A glutamate on one of its helices was the most distinctive residue of the binding site on this target, a putative Se/S carrier protein-like domain-containing protein from Clostridiaceae. The binder was a nanobody, numbered here sequentially rather than by an antibody scheme.

Target sequence: MSQQGFYVVVFDSTHHAISAEKQLKKEKIAFNVIPTPREITASCGLSIKFNAEVLGTVQKVVEQENIAVKGVYIIEKLHDRKRVTQVS

Starting nanobody: QVQLVESGGGLVQAGGSLRLSCAASGFTFPPFYAYWYRQAPGKEREWVAAISYMTGRTRYADSVKGRFTISRDNAKNTVYLQMNSLKPEDTAVYYCNVMTVTRSFRALHYWGQGTQVTVSA

This is the structural model for those sequences.
């Protein structure tokens, strides 16, 4: 992992994004709903941003609630650009 | 101490098949996800496949869907990658990664040393 970055989970549909937000609110963790980054090809314009310390909880919710995930990405700020890396 | 050992790489003609194995041992916290990544010369490492230990649900990078299958054998503590219909573009070092979670669901990642896959035209 780079020194500075965050995770974004991207969904197959707005329905799944809304469901994920609803379930994640119950987990008492920090996250934000954001517009899906332009660098990521997706049919859903909403994504969930979170930091590495809650990755396990986010993935638990996705698995427990059978939420259809398009992908999980790390977004990093590099010296002169933004790097978007799919990590699952 | 956690150890991940990949095996099964080699040289194969395009259209052929290989099965990679990742033997895992020594975890303090239970495995939660396993992944395969690959890195071709001069390129960044890219995610290939994932499997959940909780549900068995799998996901694949678009470039390998329908050709690759990730699986695991819990009794042997081994994760597999079955690679069919191989293409020269699949040539890379393949790495196993296992994510474990602490009691507070903090993720910890462990990496193997990699195994070389070379697909000739």

That glutamate, Glu63, was surrounded by the nanobody's Tyr33 in CDR1 and Ser52, Met54, Thr55 and Arg57 in CDR2. CDR3 lay against the earlier part of the helix, and the framework met the target's C-terminal strand. Nothing was tested at the bench, so all structures and binding effects are computed predictions.

Each mutant was made from, and compared with, the best design so far, called the working design. Replaced residues belong to the nanobody, and the partners they touch belong to the target.

## Position 54

The first mutant had isoleucine in place of Met54, which packed against Glu63 and Gln64. This was predicted to destabilize the complex greatly. No reliable binding pose emerged, leaving no contacts to explain why one hydrophobic residue could not stand in for another here.

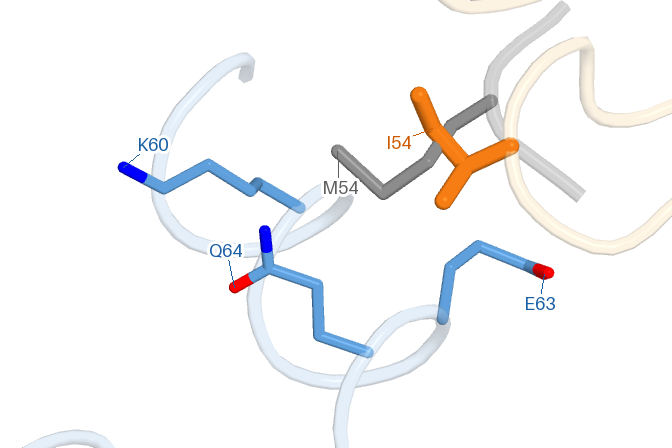
Isoleucine in place of Met54 near Lys60, Glu63 and Gln64, with the old side chain gray, the new one orange and target residues blue. In every panel, a dashed line is a polar contact in that particular model; the text counts only contacts that most of the models share.

## Position 50

Tyrosine was put in place of Ala50, a CDR2 residue that only grazed Ser88. Affinity was expected to fall sharply. The mutant could not be placed with confidence, perhaps because there was no room for an aromatic ring.

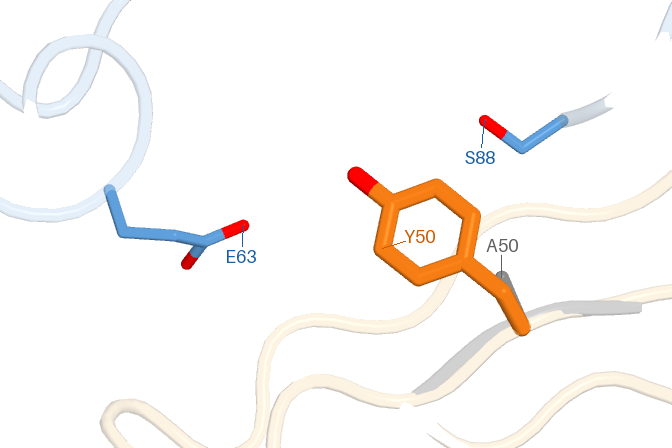
Tyrosine in place of Ala50, overlaid on the earlier pose near Glu63 and Ser88.

## Positions 32, 101 and 105

This mutant had asparagine in place of Phe32, isoleucine in place of Val101 and leucine in place of Phe105. In CDR1, Phe32 had packed against Gln59 and Lys60. In CDR3, Val101 had brushed Gly56, while Phe105 lay on Gly56 and Lys60 and shared a backbone hydrogen bond with Gly56.

The set was predicted to destabilize the complex. Ile101 packed against Gly56 and Lys60, and the Leu105 backbone bonded to Thr57, but Asn32 found no lasting partner. The nanobody's Arg57 also lost its salt bridge to Glu63. These losses may have outweighed the gains.

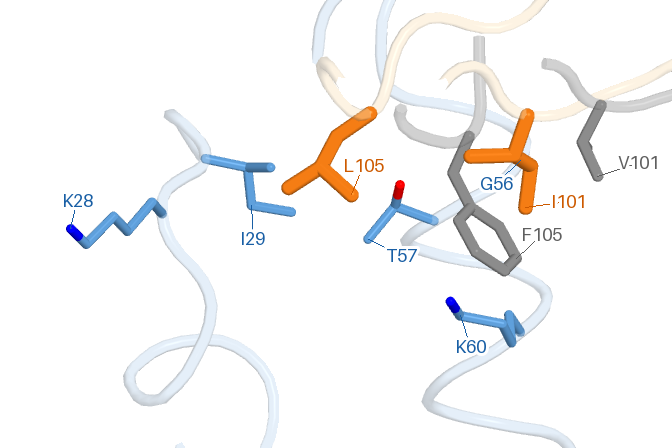
Leucine in place of Phe105 and isoleucine in place of Val101, beside Gly56, Thr57 and Lys60.

## Positions 50, 52 and 107

Next came valine in place of Ala50, alanine in place of Ser52 and threonine in place of Ala107. Ala50 had grazed Ser88, Ser52 had hydrogen-bonded to Glu63, and Ala107 in CDR3 had rested on Leu55. A large reduction in affinity was expected, and the pose was uncertain. Removing the serine hydroxyl was one plausible cause among three.

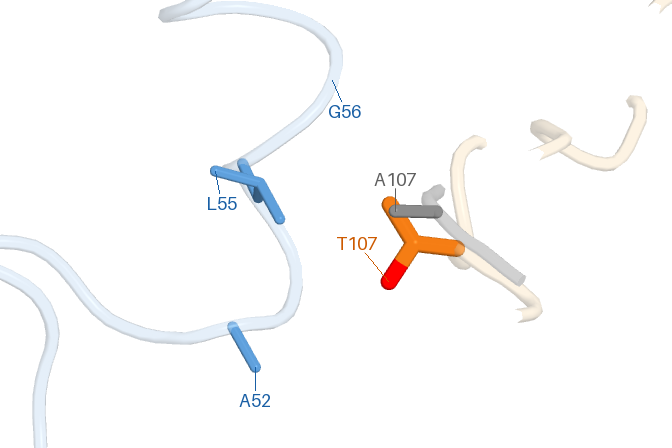
Threonine in place of Ala107, overlaid on the earlier pose near Ala52, Leu55 and Gly56 of the target.

## Positions 32, 52 and 57

Asparagine in place of Phe32 was combined with glycine in place of Ser52 and lysine in place of Arg57. Phe32 had touched Gln59 and Lys60, and Ser52 had bonded to Glu63. Arg57 had formed a salt bridge with Glu63 and hydrogen bonds to Asn66 and the backbone of Val62 and Ile67.

The combination was predicted to destabilize the complex severely, with no dependable pose. Lysine keeps arginine's charge but has fewer hydrogen-bond donors, which may have contributed.

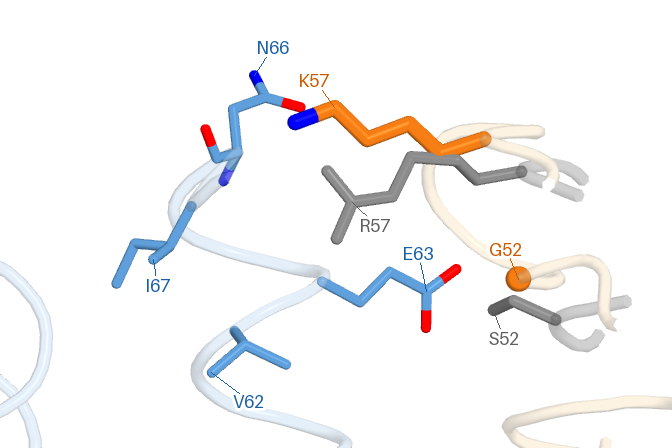
Lysine in place of Arg57 and glycine in place of Ser52, near Val62, Glu63, Asn66 and Ile67.

## Positions 33, 54 and 105

The replacements were arginine in place of Tyr33, threonine in place of Met54 and tryptophan in place of Phe105. Tyr33 had packed on Gln59 and Glu63, also hydrogen-bonding to the latter; Met54 had covered Glu63 and Gln64, and Phe105 Gly56 and Lys60. Predicted affinity dropped steeply. With three helix contacts altered and no trustworthy pose, the cause remained open.

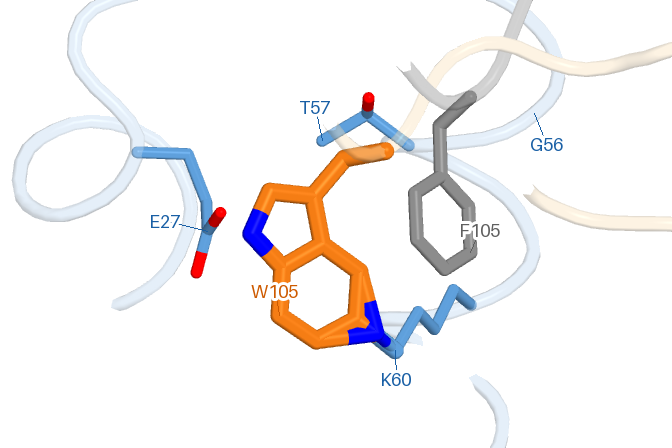
Tryptophan in place of Phe105, with Glu27, Gly56, Thr57 and Lys60.

## Positions 32, 99 and 105

Leucine was put in place of Phe32, Met99 and Phe105, which together had packed against Leu55, Gly56, Gln59 and Lys60. This was expected to reduce affinity greatly. No convincing pose was found, suggesting that hydrophobicity alone did not ensure a fit along the helix.

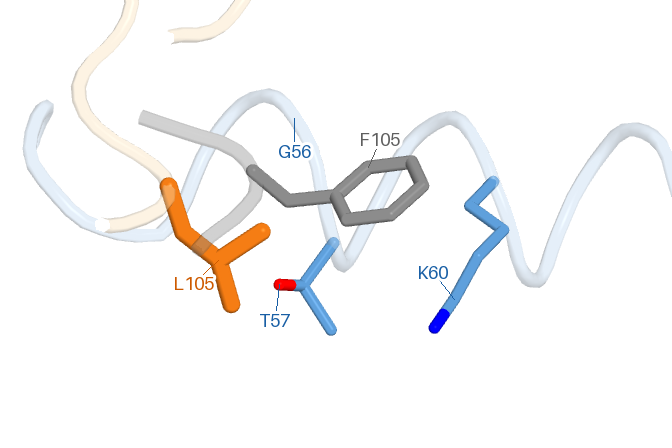
Leucine in place of Phe105, overlaid on the earlier pose near Gly56, Thr57 and Lys60.

## Positions 54, 57 and 59

This CDR2 mutant had serine in place of Met54, histidine in place of Arg57 and threonine in place of Arg59. Met54 and Arg57 had both engaged Glu63 and its neighbors, while Arg59 hydrogen-bonded to Ser88 and the Lys70 backbone. Strong destabilization was predicted, and the pose was unresolved. The shorter side chains may have failed to reach their partners.

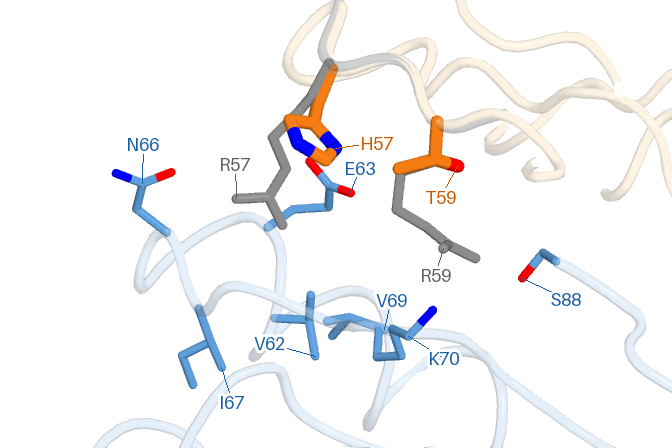
Threonine in place of Arg59 and histidine in place of Arg57, overlaid on the earlier pose near Glu63, Asn66, Lys70 and Ser88.

## Positions 32, 99 and 105 again

Leucine in place of Phe32 was now joined by glutamine in place of Met99 and threonine in place of Phe105. Met99, in CDR3, had packed on Leu55 and Gln59, and the phenylalanines on Gly56, Gln59 and Lys60. The mutant was predicted to stabilize the complex and became the working design.

Leu32 packed on Gln59, Lys60 and Glu63, and Gln99 hydrogen-bonded to Gln59. Thr105 nestled against Val54 and Thr57, bonding to the backbone of Glu53, Gly56 and Thr57. The nanobody's Arg59 gained packing on Val69, and its Arg106 on Glu53. Since the all-leucine mutant shared Leu32, the polar pair at 99 and 105 probably made the difference, though neither could be credited alone.

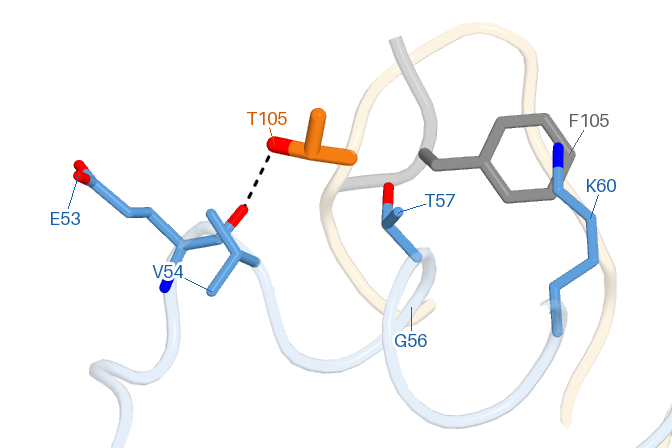
Threonine in place of Phe105, among Glu53, Val54, Gly56, Thr57 and Lys60.

## Positions 99, 105 and 107

The next mutant carried arginine in place of Gln99, aspartate in place of Thr105 and valine in place of Ala107. These had contacted Gln59, the start of the helix and Leu55, respectively. Affinity was expected to suffer greatly.

Asp105 formed a salt bridge with Lys60, and Val107 packed on Leu55 and Gly56. However, Arg99 scarcely reached Gln59, and the backbone bonds at 105 disappeared. The new charge pair apparently could not compensate.

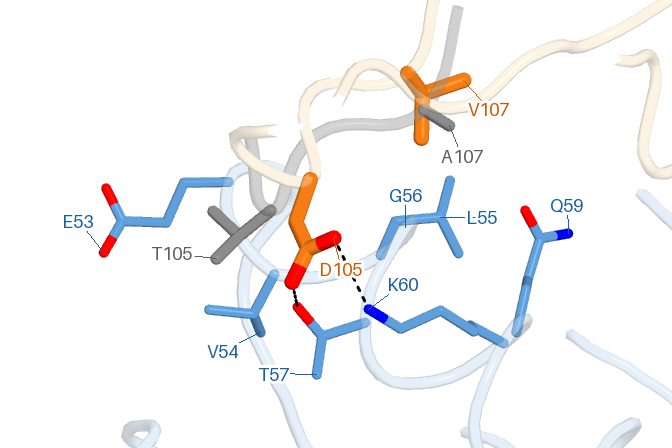
Aspartate in place of Thr105 and valine in place of Ala107, near Leu55, Gly56, Thr57 and Lys60.

## Position 59

Serine was put in place of Arg59, which now packed against Val69. This single replacement was predicted to destabilize the complex heavily. No reliable pose remained, implying that arginine's reach or charge mattered more than one packing contact suggested.

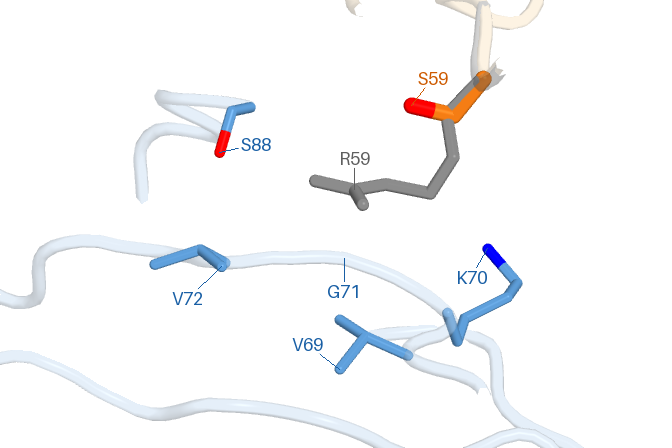
Serine in place of Arg59, overlaid on the earlier pose near Val69, Lys70 and Ser88.

## Position 105

This mutant had asparagine in place of Thr105, which packed on Val54 and Thr57 and bonded to the nearby target backbone. It was expected to enhance affinity and was carried forward. Asn105 still packed on Thr57 and added a hydrogen bond to Lys60, but lost the backbone bonds, so the contacts did not fully explain the gain.

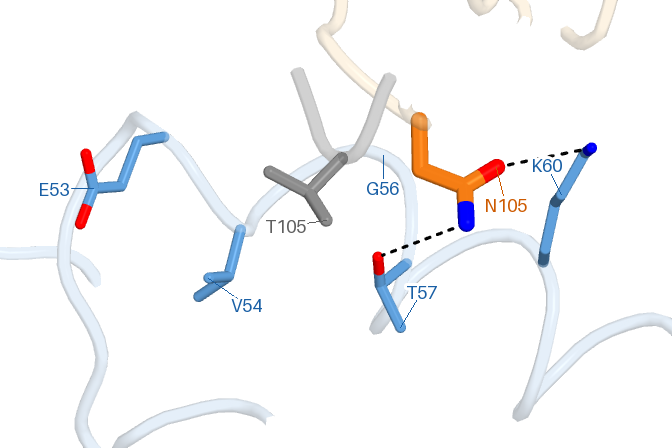
Asparagine in place of Thr105, near Val54, Gly56, Thr57 and Lys60.

## Positions 33, 54 and 101

Phenylalanine in place of Tyr33 accompanied isoleucine in place of Met54 and aspartate in place of Val101. Tyr33 had packed on Gln59 and Glu63 and bonded to the latter, Met54 had covered Glu63 and Gln64, and Val101 now touched Gly56 and Lys60. Together they were predicted to stabilize the complex, and all three entered the working design.

Phe33 and Ile54 preserved the packing, despite the missing tyrosine hydroxyl. Asp101 formed a salt bridge with Lys60, while the nanobody's Asn105 gave up that lysine and bonded to the Gly56 backbone. The salt bridge was a plausible, though unisolated, source of the gain. Ile54 had fared badly alone in the starting design, so its effect seemed to depend on context.

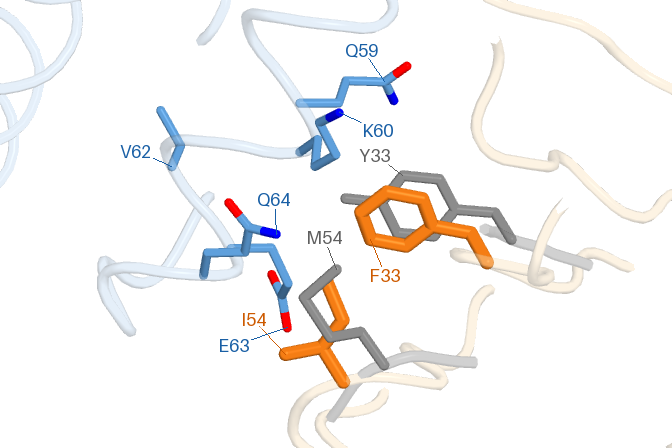
Phenylalanine in place of Tyr33 and isoleucine in place of Met54, beside Gln59, Lys60, Glu63 and Gln64.

## Position 52

Threonine was put in place of Ser52, which both packed on and hydrogen-bonded to Glu63. The expected reduction in affinity was large. Thr52 still touched Glu63 but no longer bonded to it, and the nanobody's Ile54 lost contact with Gln64. The extra methyl group probably pushed the hydroxyl out of alignment.

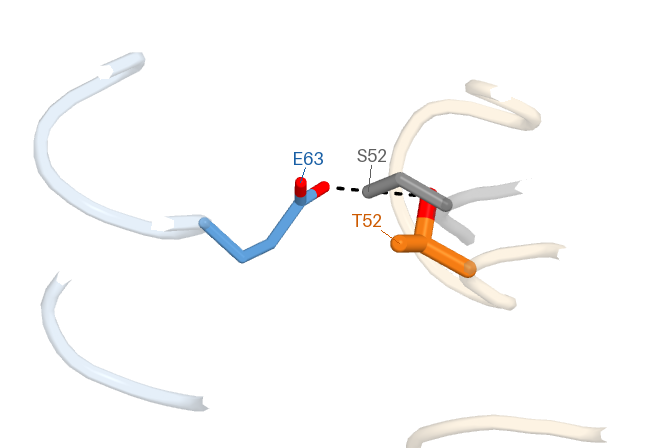
Threonine in place of Ser52, beside Glu63.

## Position 55

Valine was put in place of Thr55, another hydrogen-bond donor packed against Glu63. The complex was predicted to be much less stable, and Val55 hardly touched the glutamate. Because the two side chains are similar in shape, the missing hydroxyl was the likely cause.

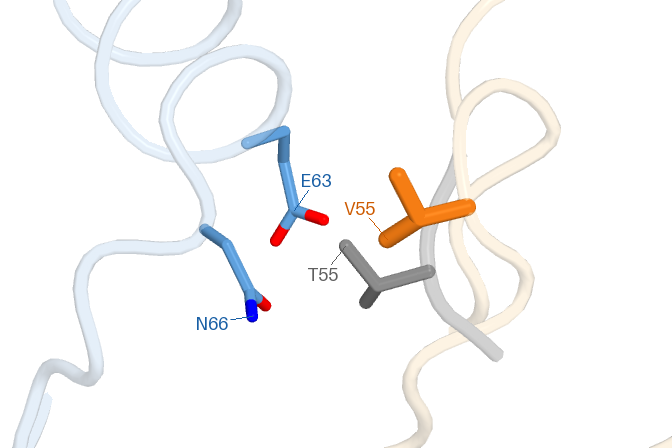
Valine in place of Thr55, near Glu63 and Asn66.

## Position 107

This mutant had methionine in place of Ala107, which rested on Leu55. It was expected to reduce affinity sharply. Met107 lay on Gly56 instead, and the nanobody's Asn105 lost its backbone bonds to Gly56 and Thr57. The larger side chain probably levered CDR3 away from the helix.

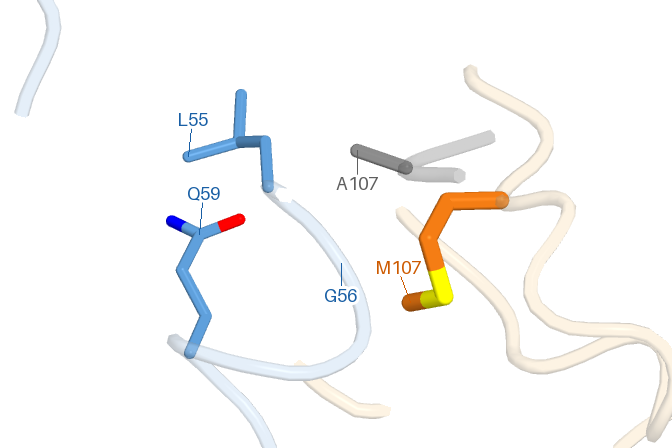
Methionine in place of Ala107, near Leu55, Gly56 and Gln59.

## Positions 54, 55 and 107

Methionine in place of Ile54 was combined with asparagine in place of Thr55 and valine in place of Ala107. Ile54 had packed on Glu63 and Gln64, Thr55 had bonded to Glu63, and Ala107 had touched Leu55. Substantial destabilization was predicted.

Each new residue kept those partners, but the nanobody's Arg59 lost packing on Val69, Asp101 lost packing on Lys60, and Asn105 lost its backbone bond to Thr57. Added bulk at 107 may again have contributed.

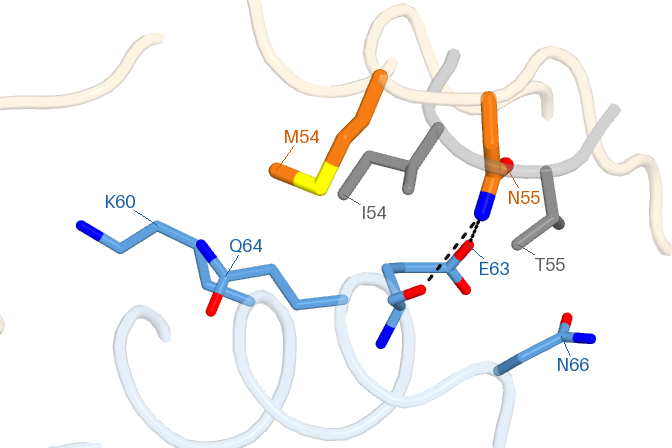
Methionine in place of Ile54 and asparagine in place of Thr55, near Lys60, Glu63, Gln64 and Asn66.

## What the target wants from a binder

The best design overall carried Leu32, Phe33, Ile54, Gln99, Asp101 and Asn105. It had a confidently modelled interface and was predicted to form a far more stable complex than the starting nanobody.

Final sequence: QVQLVESGGGLVQAGGSLRLSCAASGFTFPPLFAYWYRQAPGKEREWVAAISYITGRTRYADSVKGRFTISRDNAKNTVYLQMNSLKPEDTAVYYCNVQTDTRSNRALHYWGQGTQVTVSA

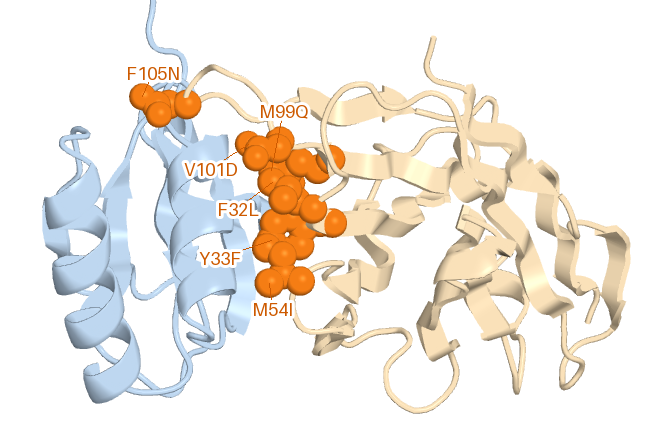
The final complex, with the target pale blue, the nanobody pale orange and the changed side chains as orange spheres.

The predictions favored surrounding the target's Glu63 with hydroxyls from Ser52 and Thr55, a positive charge from Arg57, and hydrophobic packing from positions 33 and 54. Along the helix, the favored combination paired Gln99 with the target's Gln59, and Leu32 and Asp101 with its Lys60. A small, neutral, polar residue at 105 suited the target backbone at Gly56 and Thr57.

The nanobody's long Arg59 was favored beside Val69. Its framework residues Tyr37, Glu44 and Trp47 held the target's C-terminal strand, although they were never varied.

The predictions argued against enlarging the nanobody's Ala50 or Ala107, shortening Arg59, branching Ser52 or removing the hydroxyl of Thr55.